Designing a minibinder for a DUF4286 family protein

How can a small helical protein hold a surface that mixes exposed strand backbone, greasy side chains and charges of both signs? That is the problem posed by this target, a DUF4286 family protein from unclassified Flavobacteriales. Every structure and binding outcome here comes from prediction, not measurement.

Target sequence: MIIYNITANVDLEIVEDWLLWMKEKHIPKVLETKLFVSATINRIISNSDSGSTYAIAYKSKSLADLQKYETLFATDLRNEYNLKYSNSAPTFRTIMEIEKEF

Starting binder, 92 residues: QEEGEEEEEKREEIRRMFRELLELRRGMLQYFIQNVRVYRRYYRERAENGEESEEELLRKLIQAILDQLREMLQFFGVILRRVIRRLIRILQ

In silico complex, binder last:
């Protein structure tokens, strides 16, 4: 199992709008590709003054599924996100393998 | 006395902002290294399966690394610009 994690630092002024769009539009579109079995959106608890940070963790069954997502869907979905939020909620990604679920 | 407390609060805010920026820089470098290892694993597995030539896989690996670097530079740049804007407000 693979965690495809997207970390976003969201400008405080737009957090409500960004959350609504992420929950109702963008994350559902990523899941509609059928290459991820689940997603969570998580607020990182911190004393940061630079913005509110969120982690969107998409779980895929394999590296092969993630490669397929990157090949077929990621560019368009990334462009859609960046059109709205590249400056106000920039992201970076981290790819992790689940060593064990307890 | 209230003015002295406000100045110390401003100094603490500035210190906190710089500490957070330095910690972000370190964390992003660690994540970059981890992501490079994952991309190398992806493309090594495809080469072992005979799916593409080694030259094509190297080109894809380099492109993935460059895309990751552009993304991380954009992320850090936006954070840095937000920090600069806050410093200007504090120092006014």
């Amino acid at each position: 199992m693979i965690i495809y994690n997207i970390t976003a630092n969201v400008d405080l002024e737009i957090v409500e709008d960004w959350l609504l769009w992420m929950k109702e539009k963008h994350i559902p579109k990523v899941l509609e590709t059928k290459l991820f079995v689940s997603a969570t959106i998580n607020r990182i608890i911190s004393n940061s003054d630079s913005g509110s940070t969120y982690a969107i963790a998409y779980k895929s069954k394999s590296l092969a599924d993630l490669q397929k997502y990157e090949t077929l869907f990621a560019t368009d979905l990334r462009n859609e996100y960046n059109l709205k939020y590249s400056n106000s909620a920039p992201t970076f990604r981290t790819i992790m393998e689940i060593e064990k679920e307890f | 006395q209230e003015e002295g407390e406000e100045e110390e609060e401003k100094r603490e805010e500035i210190r906190r902002m710089f500490r957070e920026l330095l910690e972000l820089r370190r964390g992003m470098l660690q994540y970059f290294i981890q992501n490079v290892r994952v991309y190398r694993r992806y493309y090594r597995e495809r080469a072992e399966n005979g799916e593409e030539s080694e030259e094509e896989l190297l080109r894809k690996l380099i492109q993935a690394i460059l895309d990751q670097l552009r993304e991380m530079l954009q992320f850090f740049g936006v954070i840095l610009r937000r920090v600069i804007r806050r410093l200007i407000r504090i120092l006014q």

Each trial mutates the working design, the best binder so far. Residues belong to the binder unless marked as the target's.

1. I79, on the second helix, rests against target N9. Is I79M likely to make the binder stickier? No, binding is likely unchanged, and the mutation is not kept. Methionine meets the same residue, so the two greasy side chains seem interchangeable here.

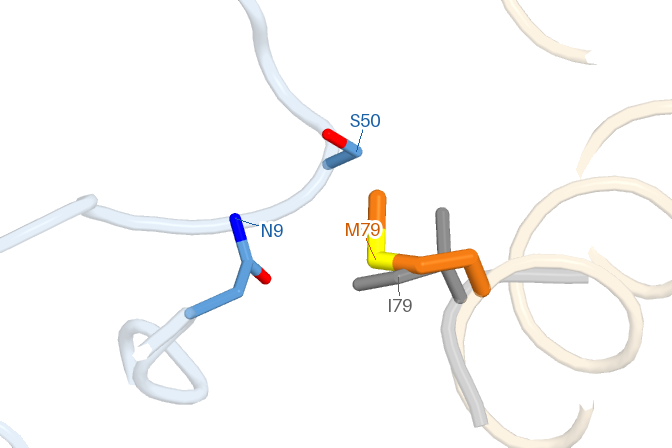
I79M near target N9 and S50, with the old side chain gray, the new one orange and target residues blue. These views use one predicted model apiece and draw its polar contacts as dashes; the text counts only contacts that most of the models share.

2. Y43 grazes target Q67, E71 contacts target F92 and R93, and I79 meets target N9. R82 hydrogen-bonds to target N9 and S88. Would Y43Q/E71K/I79V/R82K tighten or loosen the grip? It is predicted to loosen it greatly, and is discarded. No reliable bound arrangement emerges. Repulsion between K71 and target R93 may contribute, as may losing arginine's hydrogen bonds.

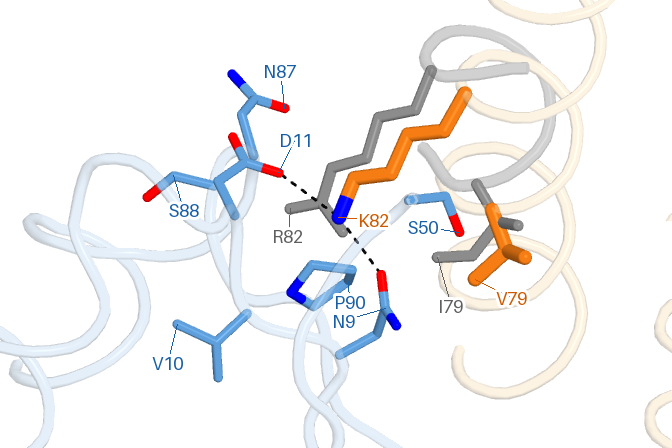
R82K and I79V near target N9, D11 and S88.

3. F75 lies against target N9 and P90 through F92. E13 sits near target D49, while Y43 and R81 brush target Q67 and N87, respectively. Would E13K/Y43T/F75M/R81N be expected to raise or lower binding? Neither, most likely, so the working design stands. M75 covers the same patch plus target A8, suggesting that a flexible hydrophobic chain can serve there. The other new residues make no lasting contact.

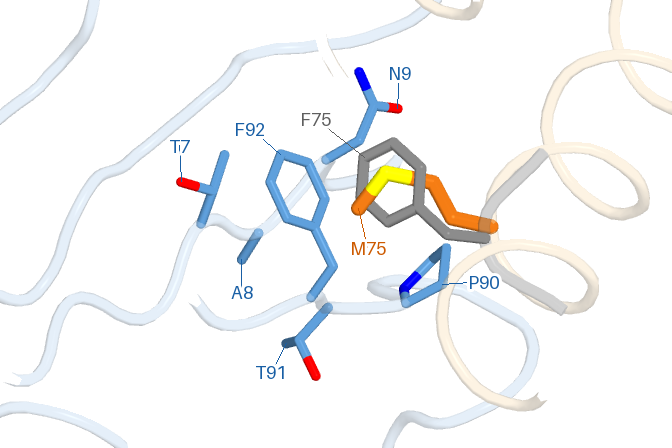
F75M near target N9, P90 and F92.

4. E71 pairs with target R93, V78 leans on target N87 and P90, R81 skims target N87, and R82 bonds to target N9 and S88. How does E71G/V78A/R81F/R82V rate for binding? Harmful, most likely, and it is dropped. The binder's placement becomes uncertain, perhaps because three contacting side chains shrink at once.

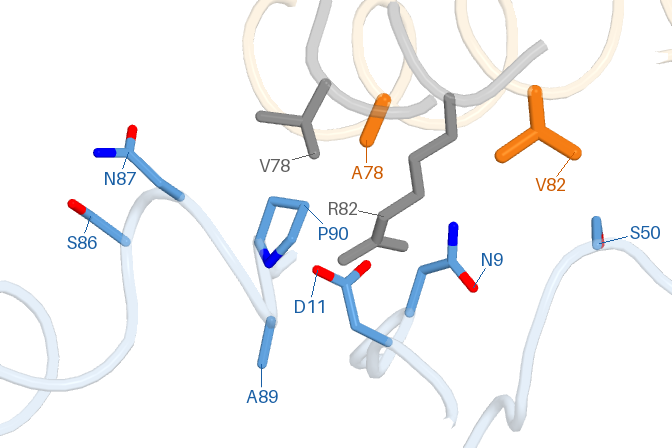
R82V and V78A near target N9, N87 and P90.

5. R82 hydrogen-bonds to the backbone of target N9 and S88 and the side chain of target N9, and touches target D11. Would R82H compromise the hold? Yes, likely so, and arginine stays. No dependable complex is modelled, but histidine presumably lacks the reach and multiple hydrogen-bond donors this spot calls for.

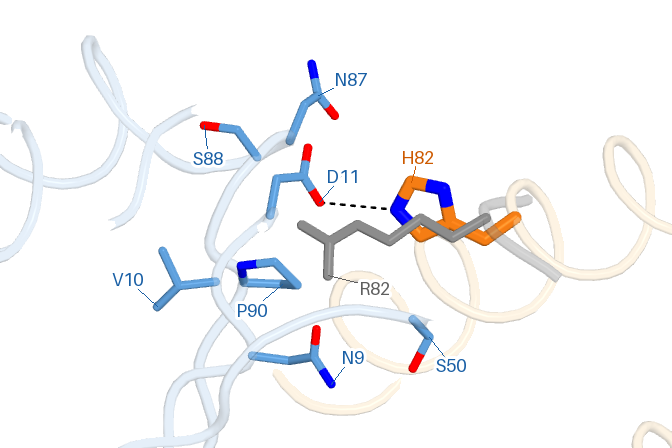
R82H near target N9, D11 and S88.

6. R16, on the first helix, forms a salt bridge with target D49. How does R16N affect the thermodynamic favourability of binding? It is predicted to be unaffected, and the mutation is not adopted. Asparagine finds no regular partner, so the bridge apparently contributes little.

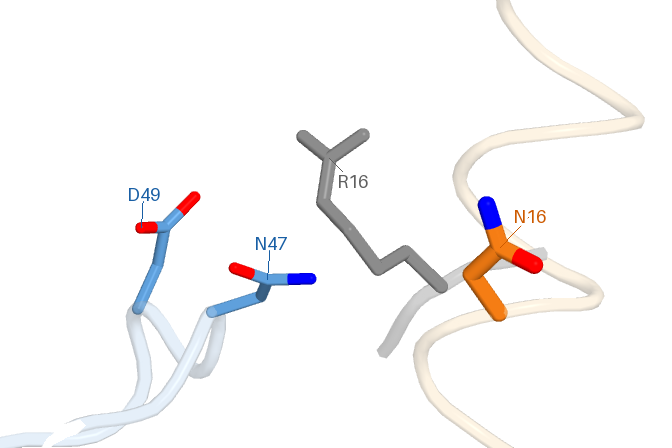
R16N near target N47 and D49.

7. On the second helix, K60 has no stable contact, while E71 touches target F92 and pairs with target R93. Is K60Q/E71D likely to make the binder stickier? Yes, likely stickier, and both mutations enter the working design. D71 keeps the salt bridge, Q60 grazes target Q67, and binder D67 now pairs with target R78. The shorter acid may seat the helix better, though neither mutation is tested alone.

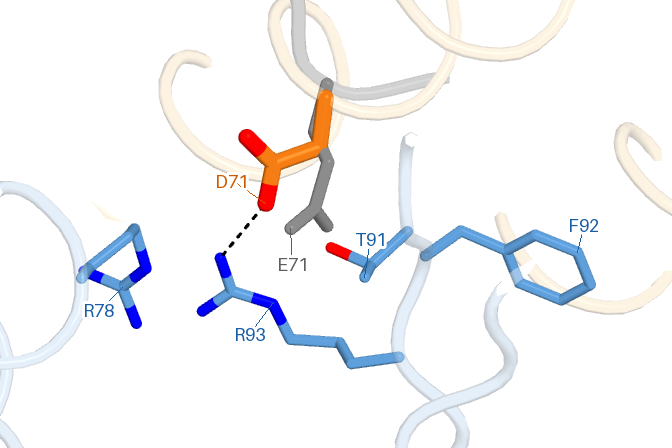
E71D near target R78, F92 and R93.

8. Y31 lies on target F92 and T94, E20 brushes target S48, I79 meets target N9, and R86 pairs with target D49. Would E20Q/Y31F/I79M/R86L tighten or loosen the grip? Neither, likely, and none is kept. F31 and M79 preserve the packing while Q20 and L86 disengage, suggesting that the tyrosine hydroxyl and this salt bridge are dispensable.

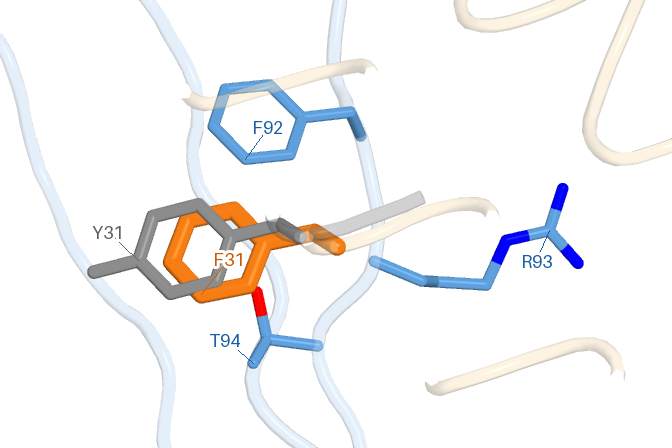
Y31F near target F92, R93 and T94.

9. Y31 covers target F92 and T94, A64 has no fixed partner, D67 pairs with target R78, and Q74 bonds to target S86 and N87. Would Y31N/A64T/D67E/Q74N be predicted to raise or lower binding? Raise it, most likely, and all four carry forward. N31 retains the packing and adds hydrogen bonds to target T94 and the backbone of target R93. T64 grazes target E70, E67 bonds to target T75, N74 keeps only the target S86 bond, and D71 picks up target R78. An amide plausibly suits the exposed strand, but the credit belongs to the set.

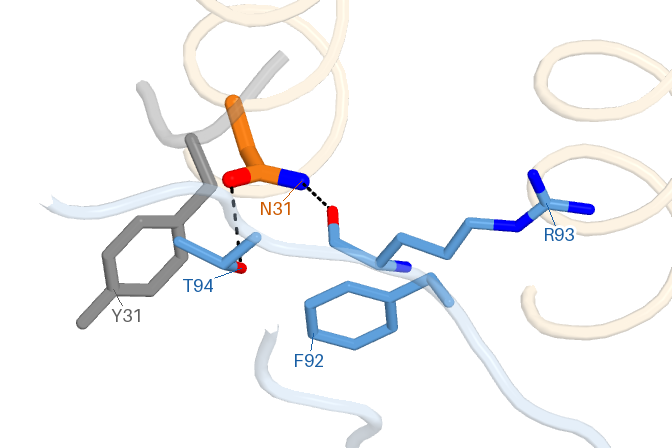
Y31N near target F92, R93 and T94.

10. R41, on the first helix, only skims target L63. How does R41W rate for binding? Neutral, most likely, so arginine remains. Tryptophan settles against that leucine and contacts appear elsewhere, which leaves the lack of benefit unexplained.

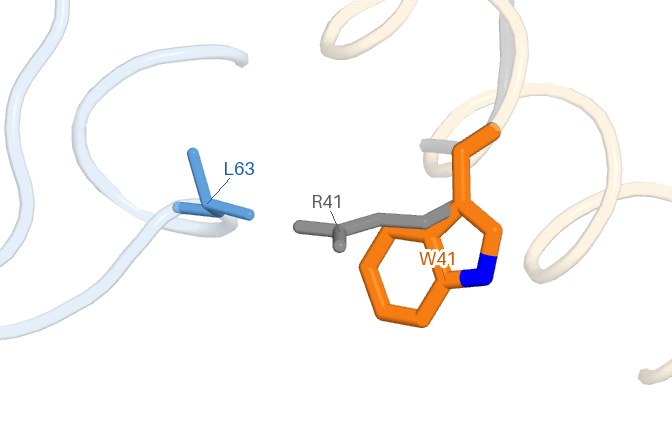
R41W near target L63.

11. N31 bonds to target R93 and T94, D71 bridges target R78 and R93, N74 bonds to target S86, and I79 meets target N9. Would N31T/D71Q/N74V/I79Y compromise the hold? Yes, the predicted loss is severe, and the set is rejected. T31 and V74 lose the hydrogen bonds, and neutral Q71 trades two salt bridges for a hydrogen bond and packing with target R93. These losses probably outweigh Y79's added contact with target S50.

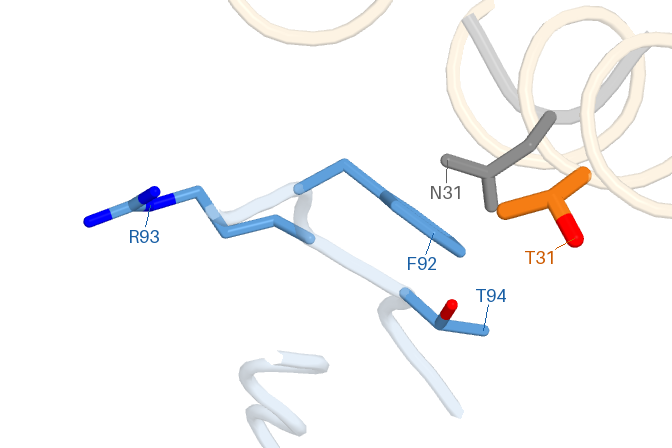
N31T near target F92, R93 and T94.

12. Q68, on the second helix, rests against target R93. How does Q68Y affect the favourability of binding? It is computed to go up, and tyrosine joins the working design. Y68 lies against target E70, R93 and I95 and hydrogen-bonds to that glutamate. The ring seems to fill space between the target's helix and strand while offering a polar tip.

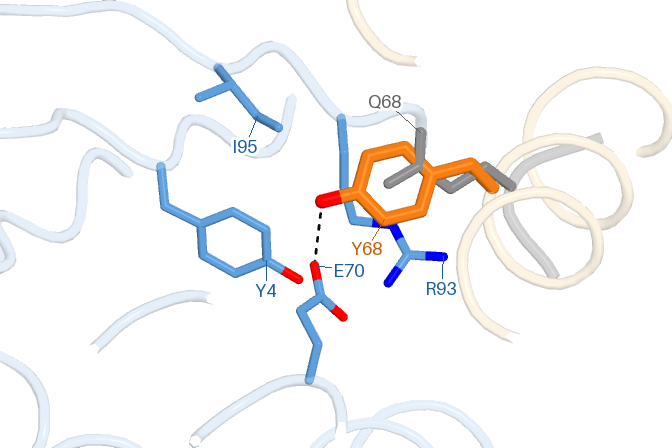
Q68Y near target Y4, E70, R93 and I95.

13. Y42 covers target L63, A64 and Q67, and F75 sits on target N9 and P90 through F92. Is Y42E/F75I likely to make the binder stickier? No, likely far less sticky, so both rings stay. E42 touches only target Q67, while I75 keeps the same partners. Uncovering a greasy helical patch may be costly, and branched isoleucine may fit less well than phenylalanine or methionine.

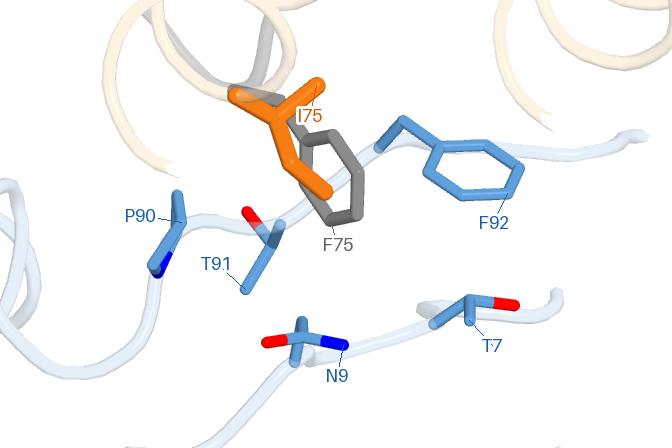
F75I near target N9, P90 and F92.

14. M28 leans on target F92, Q63 brushes target T75, and E2 and R86 have no consistent contact. Would E2Y/M28L/Q63R/R86I tighten or loosen the grip? It is predicted to tighten it, and all four are kept. R63 hydrogen-bonds to the backbone of target E70 and T71, L28 stays on target F92, and Y2 and I86 remain unengaged. Q60 also gains target T71, and R41 pairs with target E97. Arginine's reach is a plausible cause, though not an isolated one.

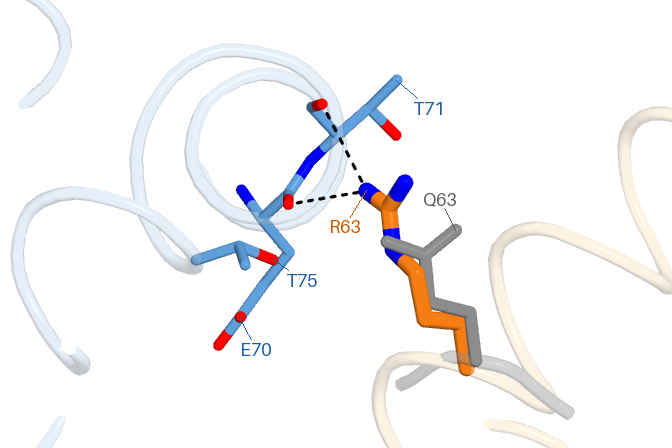
Q63R near target E70, T71 and T75.

15. N35 bonds to the backbone of target R93 and I95. M72 grazes target T91 and F92, F75 presses on the same stretch, and R82 bonds to target N9. Is N35W/M72F/F75I/R82T expected to raise or lower binding? The prediction is a sharp drop, so the working design stands. The binder cannot be placed reliably. Bulky rings may crowd the strand just as hydrogen bonds are removed.

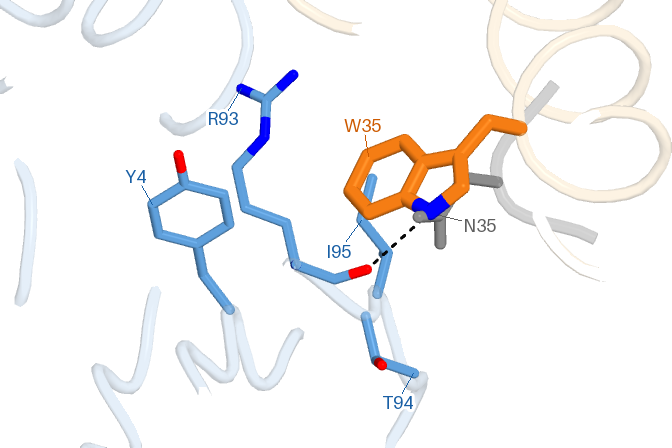
N35W near target R93, T94 and I95.

16. E67 engages target T75 and R78, and Y68 contacts target Y4, E70, R93 and I95. How does E67D/Y68N rate for binding? Harmful, most likely, and it is set aside. D67 keeps the salt bridge but loses target T75, while N68 touches only target R93. Given trial 12, losing the ring probably matters.

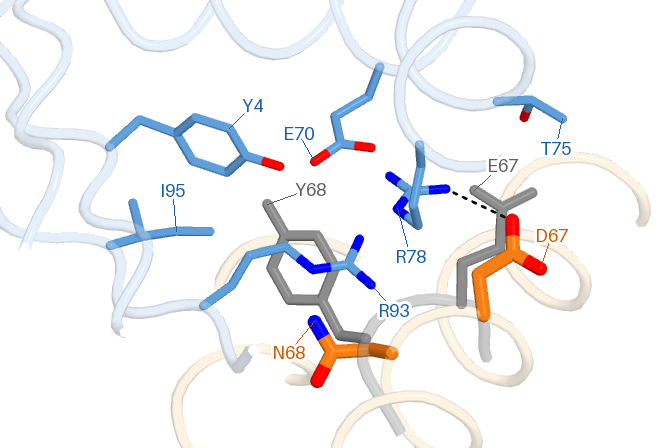
Y68N and E67D near target E70, T75, R78 and R93.

17. L22 and R44, on the first helix, make no sustained contact with the target. Would L22R/R44A compromise the hold? Unlikely; it probably stays the same, and neither is adopted. The replacements also stay clear of the target, which presumably explains the result.

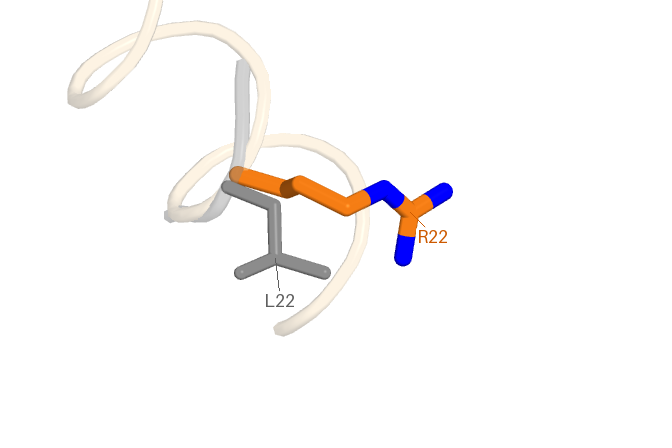
L22R, with no target residue close enough to draw.

18. L28, Y39 and L61 rest on target F92, I95 and Q67, respectively, while D71 engages target R78, N82 and R93. How does L28N/Y39D/L61N/D71T affect the favourability of binding? It is predicted to fall steeply, and the set is discarded. No convincing complex results, perhaps because hydrophobic packing and charge pairing are removed together.

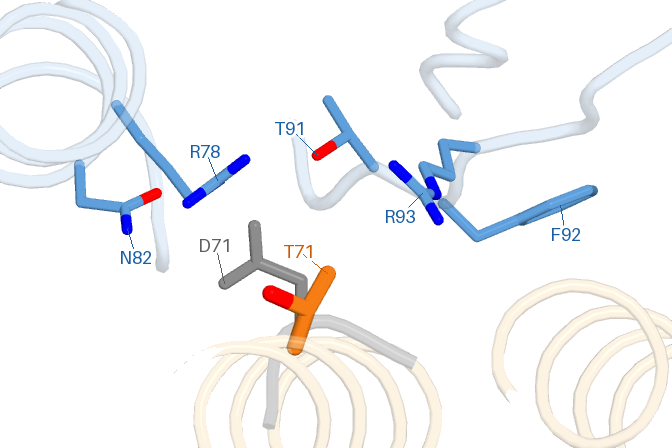
D71T near target R78, N82 and R93.

The best design comes from trial 14 and is predicted to bind far better than the start. It carries E2Y/M28L/Y31N/K60Q/Q63R/A64T/D67E/Q68Y/E71D/Q74N/R86I.

Final sequence: QYEGEEEEEKREEIRRMFRELLELRRGLLQNFIQNVRVYRRYYRERAENGEESEEELLRQLIRTILEYLRDMLNFFGVILRRVIRILIRILQ

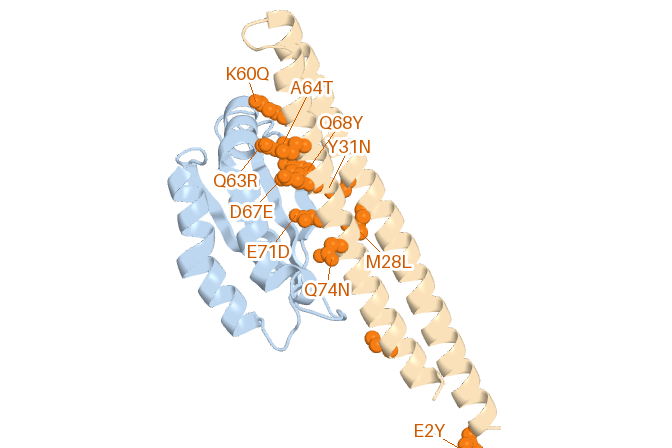
The final complex, with the target pale blue, the binder pale orange and side chains that differ from the start as orange spheres.

The predictions favor a binder that combines backbone hydrogen bonds with broad packing. Single mutations give the clearest evidence, supporting tyrosine at 68, between the target's helix and strand, and arginine at 82, reaching target N9. Grouped mutations suggest small amides at 31 and 35 for the strand backbone, an acid at 71 between target R78 and R93, and a long hydrogen-bond donor at 63. They also point to hydrophobic or aromatic side chains at 28, 39, 42 and 61, and phenylalanine or perhaps methionine at 75.

The predictions disfavor shortening R82, and sets that neutralize or reverse the charge at 71, put isoleucine at 75, or place small polar or charged residues at 28, 39, 42, 61 or 68. Salt bridges to target D49 appear to offer little.